Interviewer: The target is an XRE family transcriptional regulator, with this sequence: MKSNEFLGRLKSMGKNVDWLESQMNESGEQVSRSAIYKKLRGESEFTAQQIKVISKVMNFTNDEMLDIFFEELVS

The starting nanobody, numbered sequentially along its chain, is: QVQLQESGGGLVQAGGSLRLSCAASGYISSIFIMGWYRQAPGKEREFVAAIIDGVLTSYADSVKGRFTISRDNAKNTVYLQMNSLKPEDTAVYYCAAITNEGSGFPTYWGQGTQVTVSS

Here is the predicted structure of the unmutated complex.
């Protein structure tokens, strides 16, 4: 995934990883702050449901979601 | 495992239309994204269109407004309706499926179908 673009998008929204953790927990897709950073470092992957929730709360278009999470498919 | 079978390729005149089909079989409940890619001679494979979770669509800029991706849930088949075809659309078209298989998103590819657009 494009982790730097993801973090840049959070910052452009005036948000951070702590905000994202809260949004994920409110949606029932519990993921810890440390688990989020592991996924951003490529040590594990977000689930399909987590990707859908993230895309909703961060207002990704379909194009942006594919570019960030599935870069190899749309490059 | 997911198996993909493309059909519907052929020869068409510029300005014409074709409809590609991609039938999925096997562990189809795991499919998260299905898409179309194309590769022209001497070029890299490029993204054409995708359907996400069976409903959300994304298109390459070069095909927006001309191509439409859709899914028939009853047949586990994804279609690419290609209208207003141009010679530059000439390529082998590949179907792909990204699956959600617990620990990752493995990608499965079809064999490809040739589309040739004559001027």
């Amino acid at each position: 995934m494009k982790s730097n673009e993801f973090l840049g998008r959070l910052k452009s929204m005036g948000k951070n990883v702590d905000w994202l953790e809260s949004q994920m927990n409110e949606s029932g897709e519990q993921v810890s702050r440390s688990a989020i950073y592991k996924k951003l470092r490529g040590e594990s992957e977000f689930t399909a449901q987590q990707i859908k929730v993230i895309s909703k709360v961060m207002n990704f278009t379909n194009d942006e979601m594919l570019d960030i999470f599935f870069e190899e498919l749309v490059s | 495992q997911v198996q993909l079978q493309e059909s519907g390729g052929g020869l068409v005149q510029a300005g014409g239309s074709l409809r590609l089909s991609c039938a999925a079989s096997g562990y189809i409940s795991s499919i998260f994204i299905m898409g179309w890619y194309r590769q022209a001679p001497g070029k890299e494979r490029e993204f054409v269109a995708a359907i996400i979770d069976g409903v959300l669509t994304s298109y390459a800029d070069s095909v927006k407004g001309r191509f439409t991706i859709s899914r028939d849930n009853a047949k586990n088949t994804v279609y690419l309706q290609m209208n207003s075809l141009k010679p530059e659309d000439t390529a082998v078209y590949y179907c792909a499926a990204i699956t959600n298989e617990g620990s990752g998103f493995p990608t499965y590819w079809g064999q490809g179908t040739q589309v040739t657009v004559s001027s």

Designer: All the structures and effects here come from computation, and none from experiment.

Interviewer: What does F105L, in the binder's CDR3, do?

Designer: It ranks about the same, so the starting design remains the template. Phenylalanine lies against the target's F46, T47, A48, I51 and F70. The smaller leucine keeps only F70, while its backbone forms a hydrogen bond to the target's E45, which may offset the lost packing.

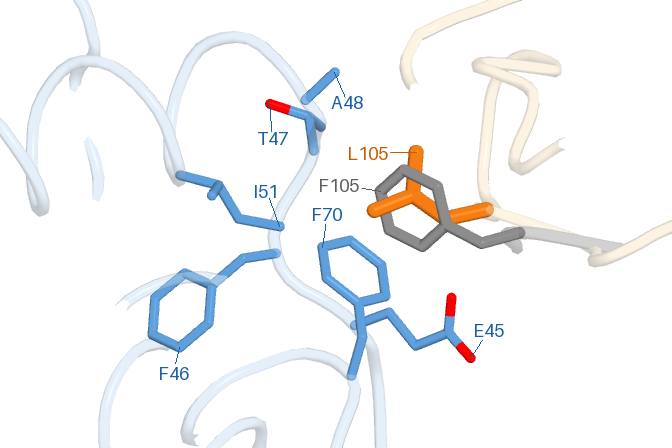
F105L, with the old side chain in gray, the new one in orange, and target residues E45, F46, T47, A48, I51 and F70 in blue. Dashes in these pictures mark polar contacts in a single prediction; the description keeps to bonds found in a majority of the models.

Interviewer: And F105W together with its neighbor, P106T?

Designer: That is a predicted gain, and it becomes the template. Tryptophan keeps the target's A48, I51 and F70, reaches E45, and donates a hydrogen bond to the F46 backbone, which a phenylalanine ring cannot do. The binder's N100 loosens against A48. Neither residue at 106 makes lasting contact, so tryptophan is the likelier cause, though the pair does not prove it.

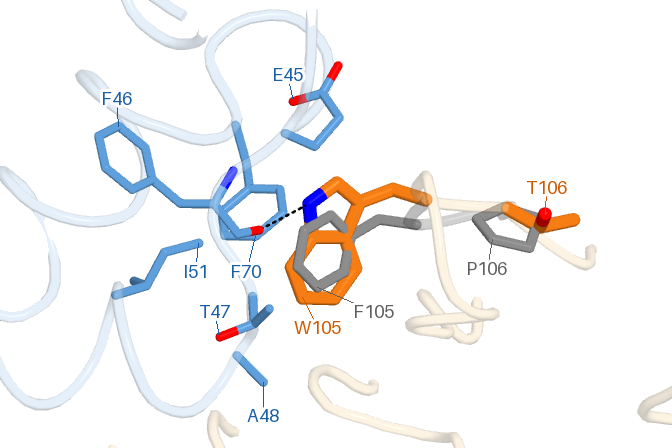
F105W and P106T, with target residues E45, F46, A48, I51 and F70.

Interviewer: How does I52M fare in CDR2?

Designer: It ranks worse, and isoleucine stays. Both side chains rest against the target's helical M65 and L66, and methionine adds N62. Elsewhere, the binder's F47 gains target L66 while its F32 loses target I51. The compact, branched isoleucine may fit this surface better than a long, flexible chain.

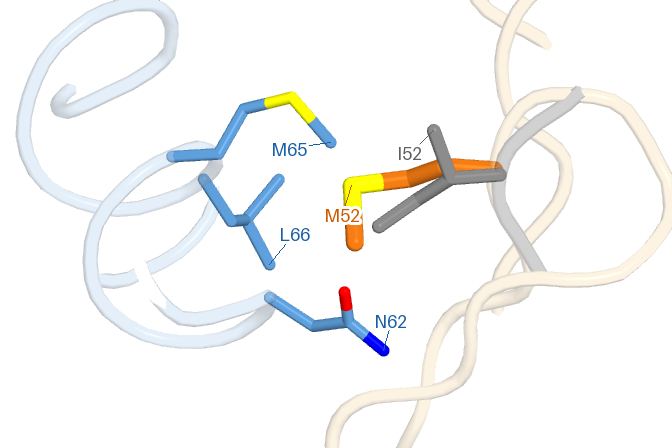
I52M beside target residues N62, M65 and L66.

Interviewer: What about I52A combined with N100F in CDR3?

Designer: The predicted loss is large, so neither is kept. Alanine gives up the target's M65 and L66 and only grazes F70. The binder shifts its pose, and residue 100, formerly near target T47 and A48, now covers M65 and L66. Phenylalanine may be taking over a hydrophobic patch that alanine leaves open, but their effects cannot be separated.

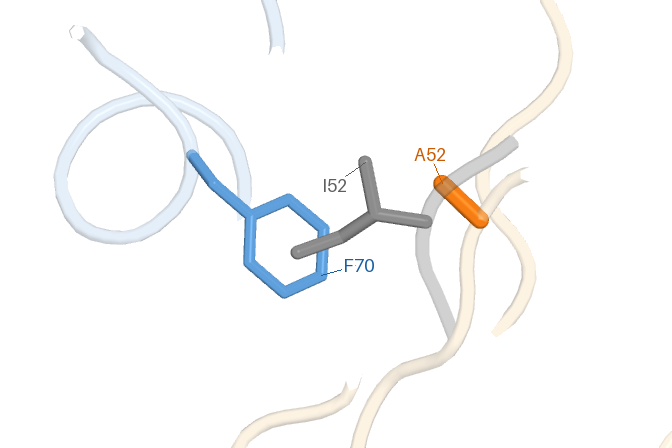
I52A near target F70, with the old binder laid onto the new pose.

Interviewer: Suppose I52F comes with G104R in CDR3.

Designer: The calculation disfavors that candidate, and the template stands. Phenylalanine retains the target's M65 and L66 and adds N62, but binder L56 loses N62 and binder F32 loses target I51. Glycine 104 lightly brushes target E45, whereas arginine finds no stable partner. The larger ring may disturb its neighbors, or the loop may miss glycine's flexibility.

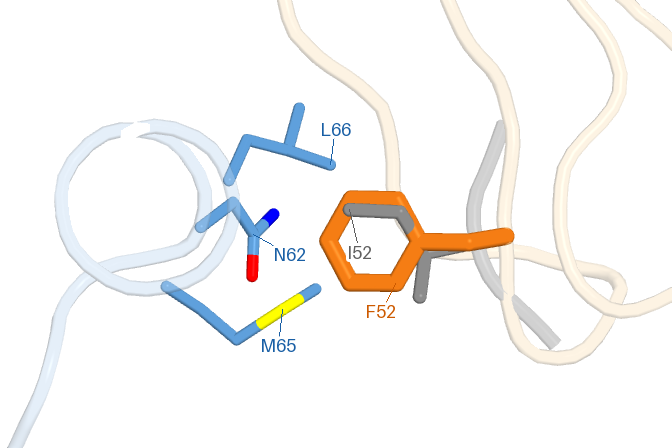
I52F with target residues N62, M65 and L66.

Interviewer: What happens with W105R?

Designer: It ranks far worse, and tryptophan stays. The binder can no longer be placed reliably, so arginine's contacts are uncertain. A flexible, charged chain is probably a poor substitute for a broad ring over the target's nonpolar A48, I51 and F70.

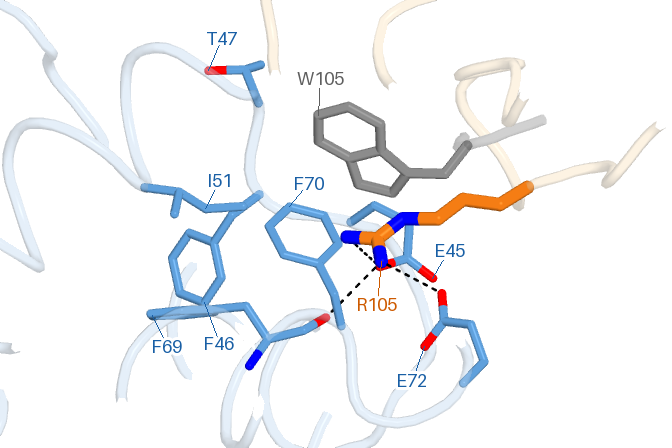
W105R with target residues including E45, F46, I51 and F70.

Interviewer: And N100Q, also in CDR3?

Designer: This one is favored by the calculation and joins the template. Asparagine only skims the target's T47 and A48. Glutamine rests against T47 and hydrogen bonds to the backbone of F46 and A48. It carries the same amide on a chain one carbon longer, so reach is the likely explanation. The gain comes even though binder F32 loses target I51.

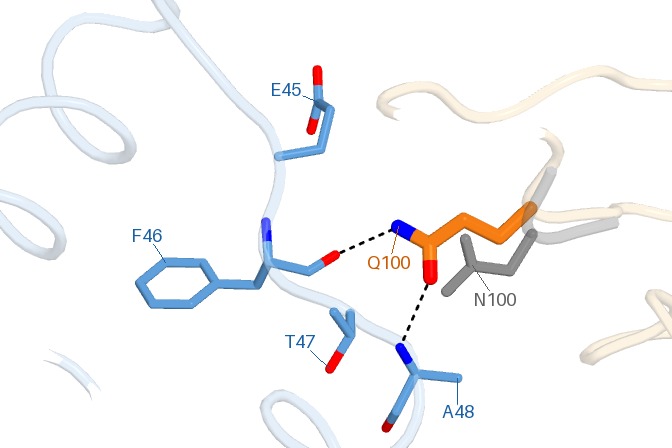
N100Q beside target residues E45, F46, T47 and A48.

Interviewer: How do L56G in CDR2 and I98V in CDR3 do together?

Designer: They rank better, and both are carried forward. Glycine nearly abandons leucine's contact with the target's N62, and valine keeps L73 but lets go of F70. Meanwhile, binder F32 regains target I51 and binder V55 meets target K52. The binder's D53 trades its packing against K52 for a backbone hydrogen bond. Smaller side chains may let the loops settle more closely, though neither change is tested alone.

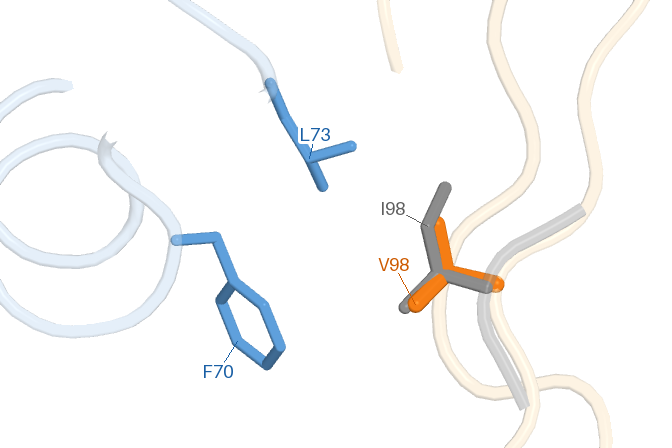
I98V with target residues F70 and L73.

Interviewer: What comes of I33V in CDR1 plus Q100L?

Designer: A predicted loss, so the template is unchanged. Residue 33 moves from the target's F70 to L66, and binder F32 loses target M65. Leucine at 100 cannot make glutamine's hydrogen bonds to the F46 and A48 backbone, and only brushes E45 and T47. That is a plausible cost, but valine may share in it.

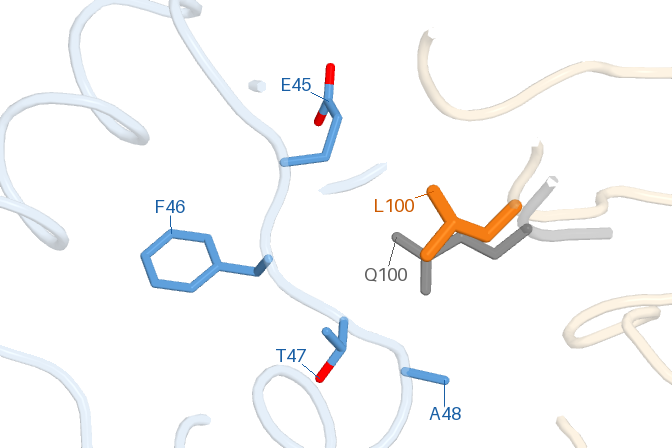
Q100L near target residues E45, F46, T47 and A48.

Interviewer: Where does S103N in CDR3 rank?

Designer: About level with the template, which keeps serine. Either side chain makes only glancing contact with the target's E45, so this exchange of small polar residues probably has little to act on.

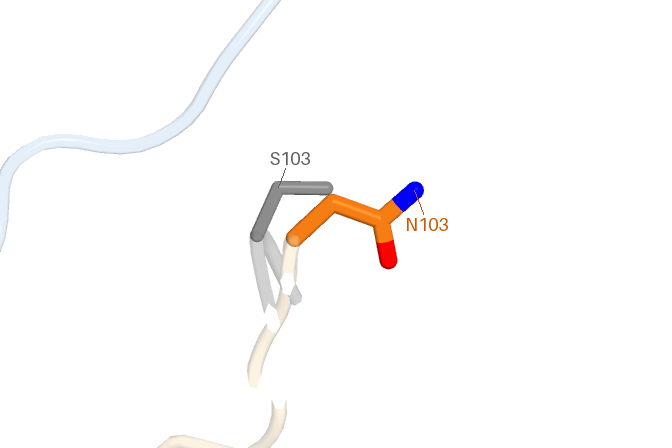
S103N, with no target residue close enough to be drawn.

Interviewer: What about Q100F with W105Q?

Designer: That pair is strongly disfavored and is set aside. Phenylalanine lies against the target's T47, A48 and F70, but the hydrogen bonds from residue 100 are gone. Glutamine at 105 keeps target E45 and F70 and bonds to E45 through its own backbone, while losing A48. The ring and the amide apparently cannot just trade places.

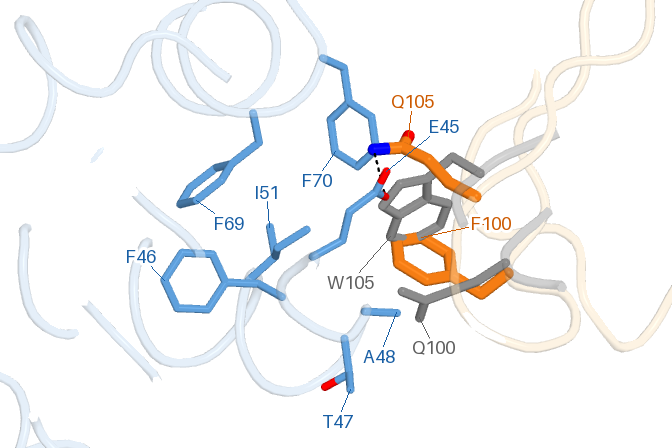
W105Q and Q100F, with target residues including E45, F46, T47, A48 and F70.

Interviewer: And V55S in CDR2?

Designer: The calculation is essentially neutral, so valine stays. Serine exchanges packing against the target's K52 for a hydrogen bond to N62. Binder I33 also picks up target L66, and binder I52 picks up N62. These gains and losses seem to balance.

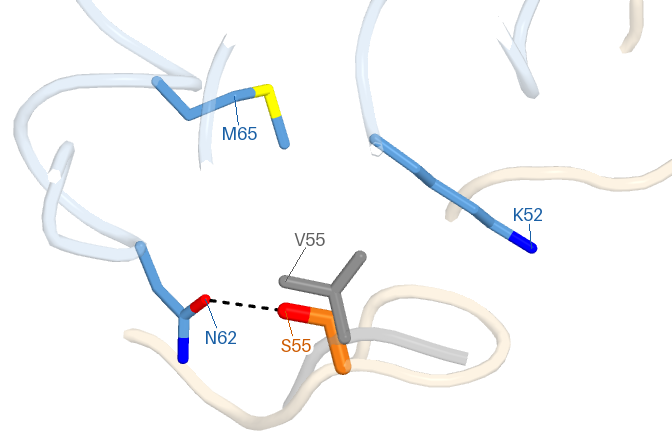
V55S with target residues K52, N62 and M65.

Interviewer: How does the candidate with Q100L and W105Q compare?

Designer: It ranks far below the template and is dropped. Leucine touches the target's A48 and F70 but makes none of glutamine's hydrogen bonds, and residue 105 retains only F70. Both candidates containing W105Q show large predicted losses, which suggests that a polar chain serves poorly there, although both also remove Q100.

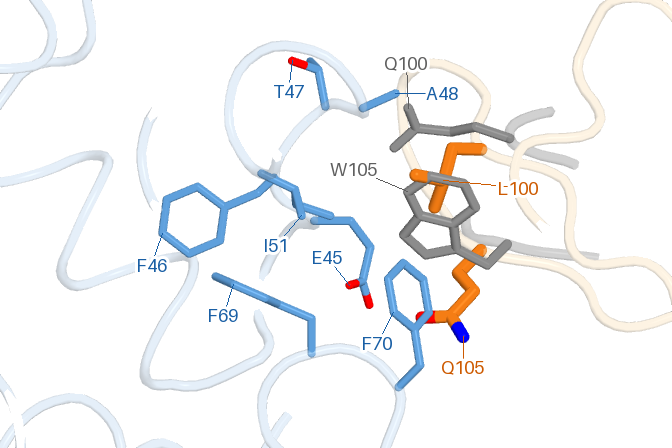
W105Q and Q100L, with target residues including E45, F46, A48 and F70.

Interviewer: What do G54E and S58W do in CDR2?

Designer: They bring a large predicted loss, and neither is adopted. Glutamate forms a salt bridge with the target's K52, which glycine hardly reaches. Tryptophan replaces serine's hydrogen bond to target D63 with one to the N62 backbone, and spreads over N62, D63, M65 and L66. However, binder F32 loses M65 and binder I52 loses L66. The bulky ring may win its contacts by displacing better ones, though glutamate could also be responsible.

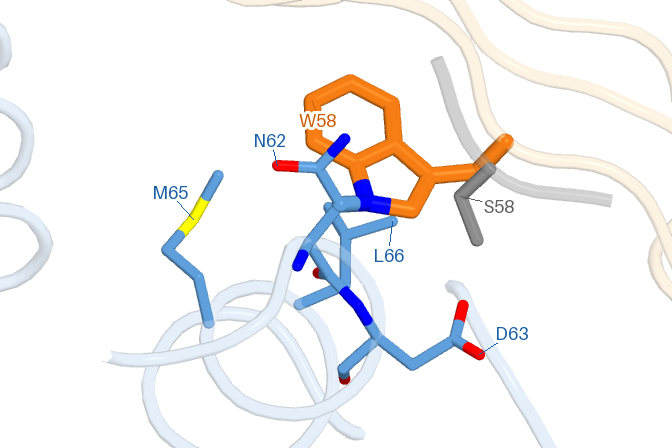
S58W beside target residues N62, D63, M65 and L66.

Interviewer: And G54A with G56K, in the same loop?

Designer: The ranking hardly moves, and both glycines stay. Alanine has no persistent contact, while lysine leans on the target's N62. Binder D53 swaps its backbone hydrogen bond to target K52 for packing, binder V55 loses K52, and binder F32 loses target M65. The contacts do not make clear why this costs so little.

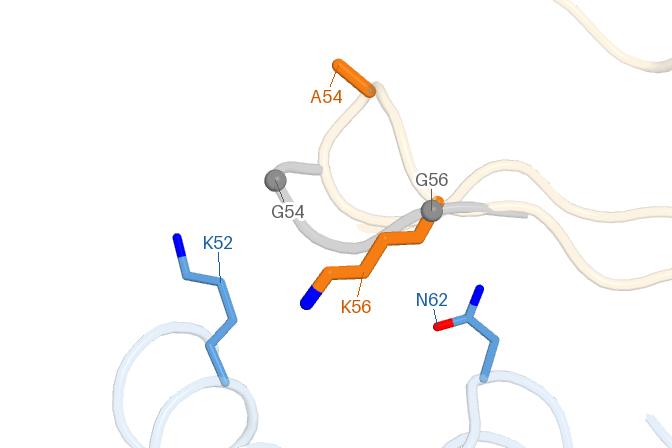
G56K and G54A, with target residues K52 and N62.

Interviewer: What is the result of V55E with S58K?

Designer: The calculation strongly disfavors it, so the template holds. Lysine forms salt bridges with the target's D63 and D67 and touches L66 and V74, while glutamate loses valine's contact with target K52. The binder also loses its K64 salt bridge to D63 and the backbone hydrogen bonds from its D53 to K52 and its T57 to N62. The new charge pairs appear not to repay the disruption of that network.

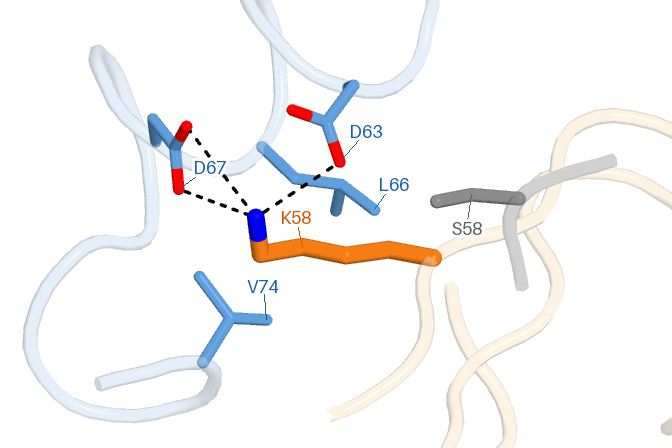
S58K with target residues D63, L66, D67 and V74.

Interviewer: How about F32Y in CDR1 together with I52H?

Designer: That candidate ranks worse and is not kept. Tyrosine holds the target's A48 and F70 but loses I51, K52 and M65. Histidine keeps target M65 and exchanges L66 for N62. Binder D53 also loses its backbone hydrogen bond to K52. Both changes add polarity against a largely hydrophobic surface, so either could account for the loss.

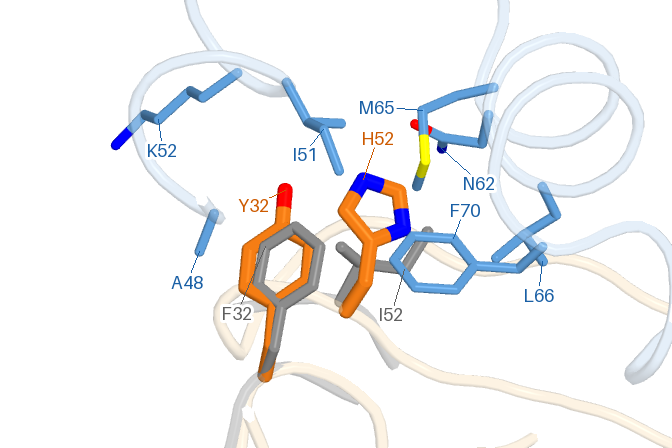
F32Y and I52H, with target residues A48, I51, K52, N62, M65, L66 and F70.

Interviewer: And W105Y?

Designer: It is roughly a tie, and tryptophan remains. Tyrosine still lies against the target's E45 and F70, and hydrogen bonds to the backbone of F46 and A48, while binder Q100 loses its bond to F46. Another aromatic ring with a hydrogen bond donor seems able to do much the same job.

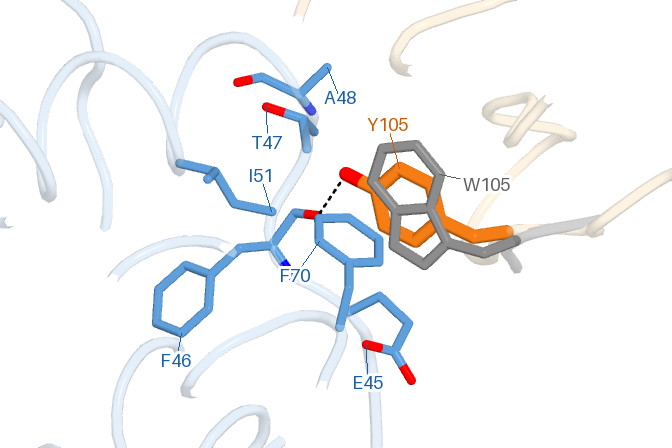
W105Y with target residues E45, F46, T47, A48, I51 and F70.

Interviewer: Which design ranks best overall?

Designer: The template carrying L56G, I98V, N100Q, F105W and P106T. It ranks far better than the start, and its interface is predicted with confidence. Its sequence is: QVQLQESGGGLVQAGGSLRLSCAASGYISSIFIMGWYRQAPGKEREFVAAIIDGVGTSYADSVKGRFTISRDNAKNTVYLQMNSLKPEDTAVYYCAAVTQEGSGWTTYWGQGTQVTVSS

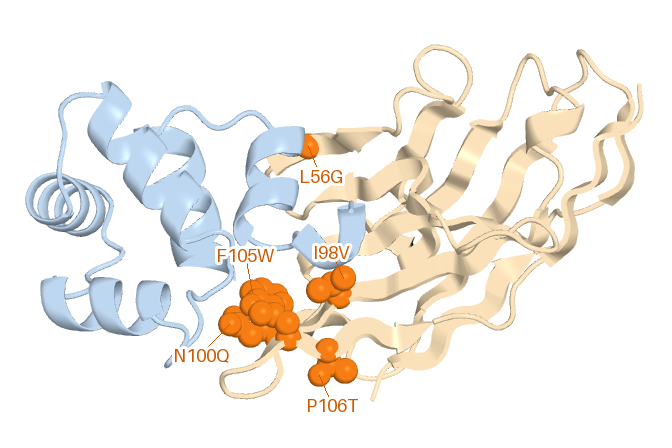
The whole final complex, with the target in pale blue, the binder in pale orange, and side chains that differ from the start as orange spheres.

Interviewer: What does this target want from a binder?

Designer: The predictions favor hydrophobic cover for its nonpolar surface, with hydrogen bonds to the backbone nearby. In CDR3, that means tryptophan or tyrosine at 105, against the target's E45 and F70, and glutamine at 100 to reach the backbone of F46 and A48. The binder's F32 spans target A48, I51, K52, M65 and F70, and its I52 covers M65 and L66. Every candidate replacing that isoleucine ranks worse, though only methionine is tested alone. Binder I33 adds contact with target F70, binder Y37 and V98 meet L73, and binder F47 meets V74.

Around this core, the favored design pairs binder D53 with target K52, the backbone of binder T57 with N62, and binder S58 and K64 with D63. Smaller residues at 56 and 98 are favored as a pair, while 55 and 103 tolerate serine and asparagine respectively.

The predictions argue against arginine at 105. From combined changes, they also caution against glutamine at 105, hydrophobic residues at 100, added polarity at 32 and 52, and long or bulky side chains at 58, where new contacts come with the loss of existing ones.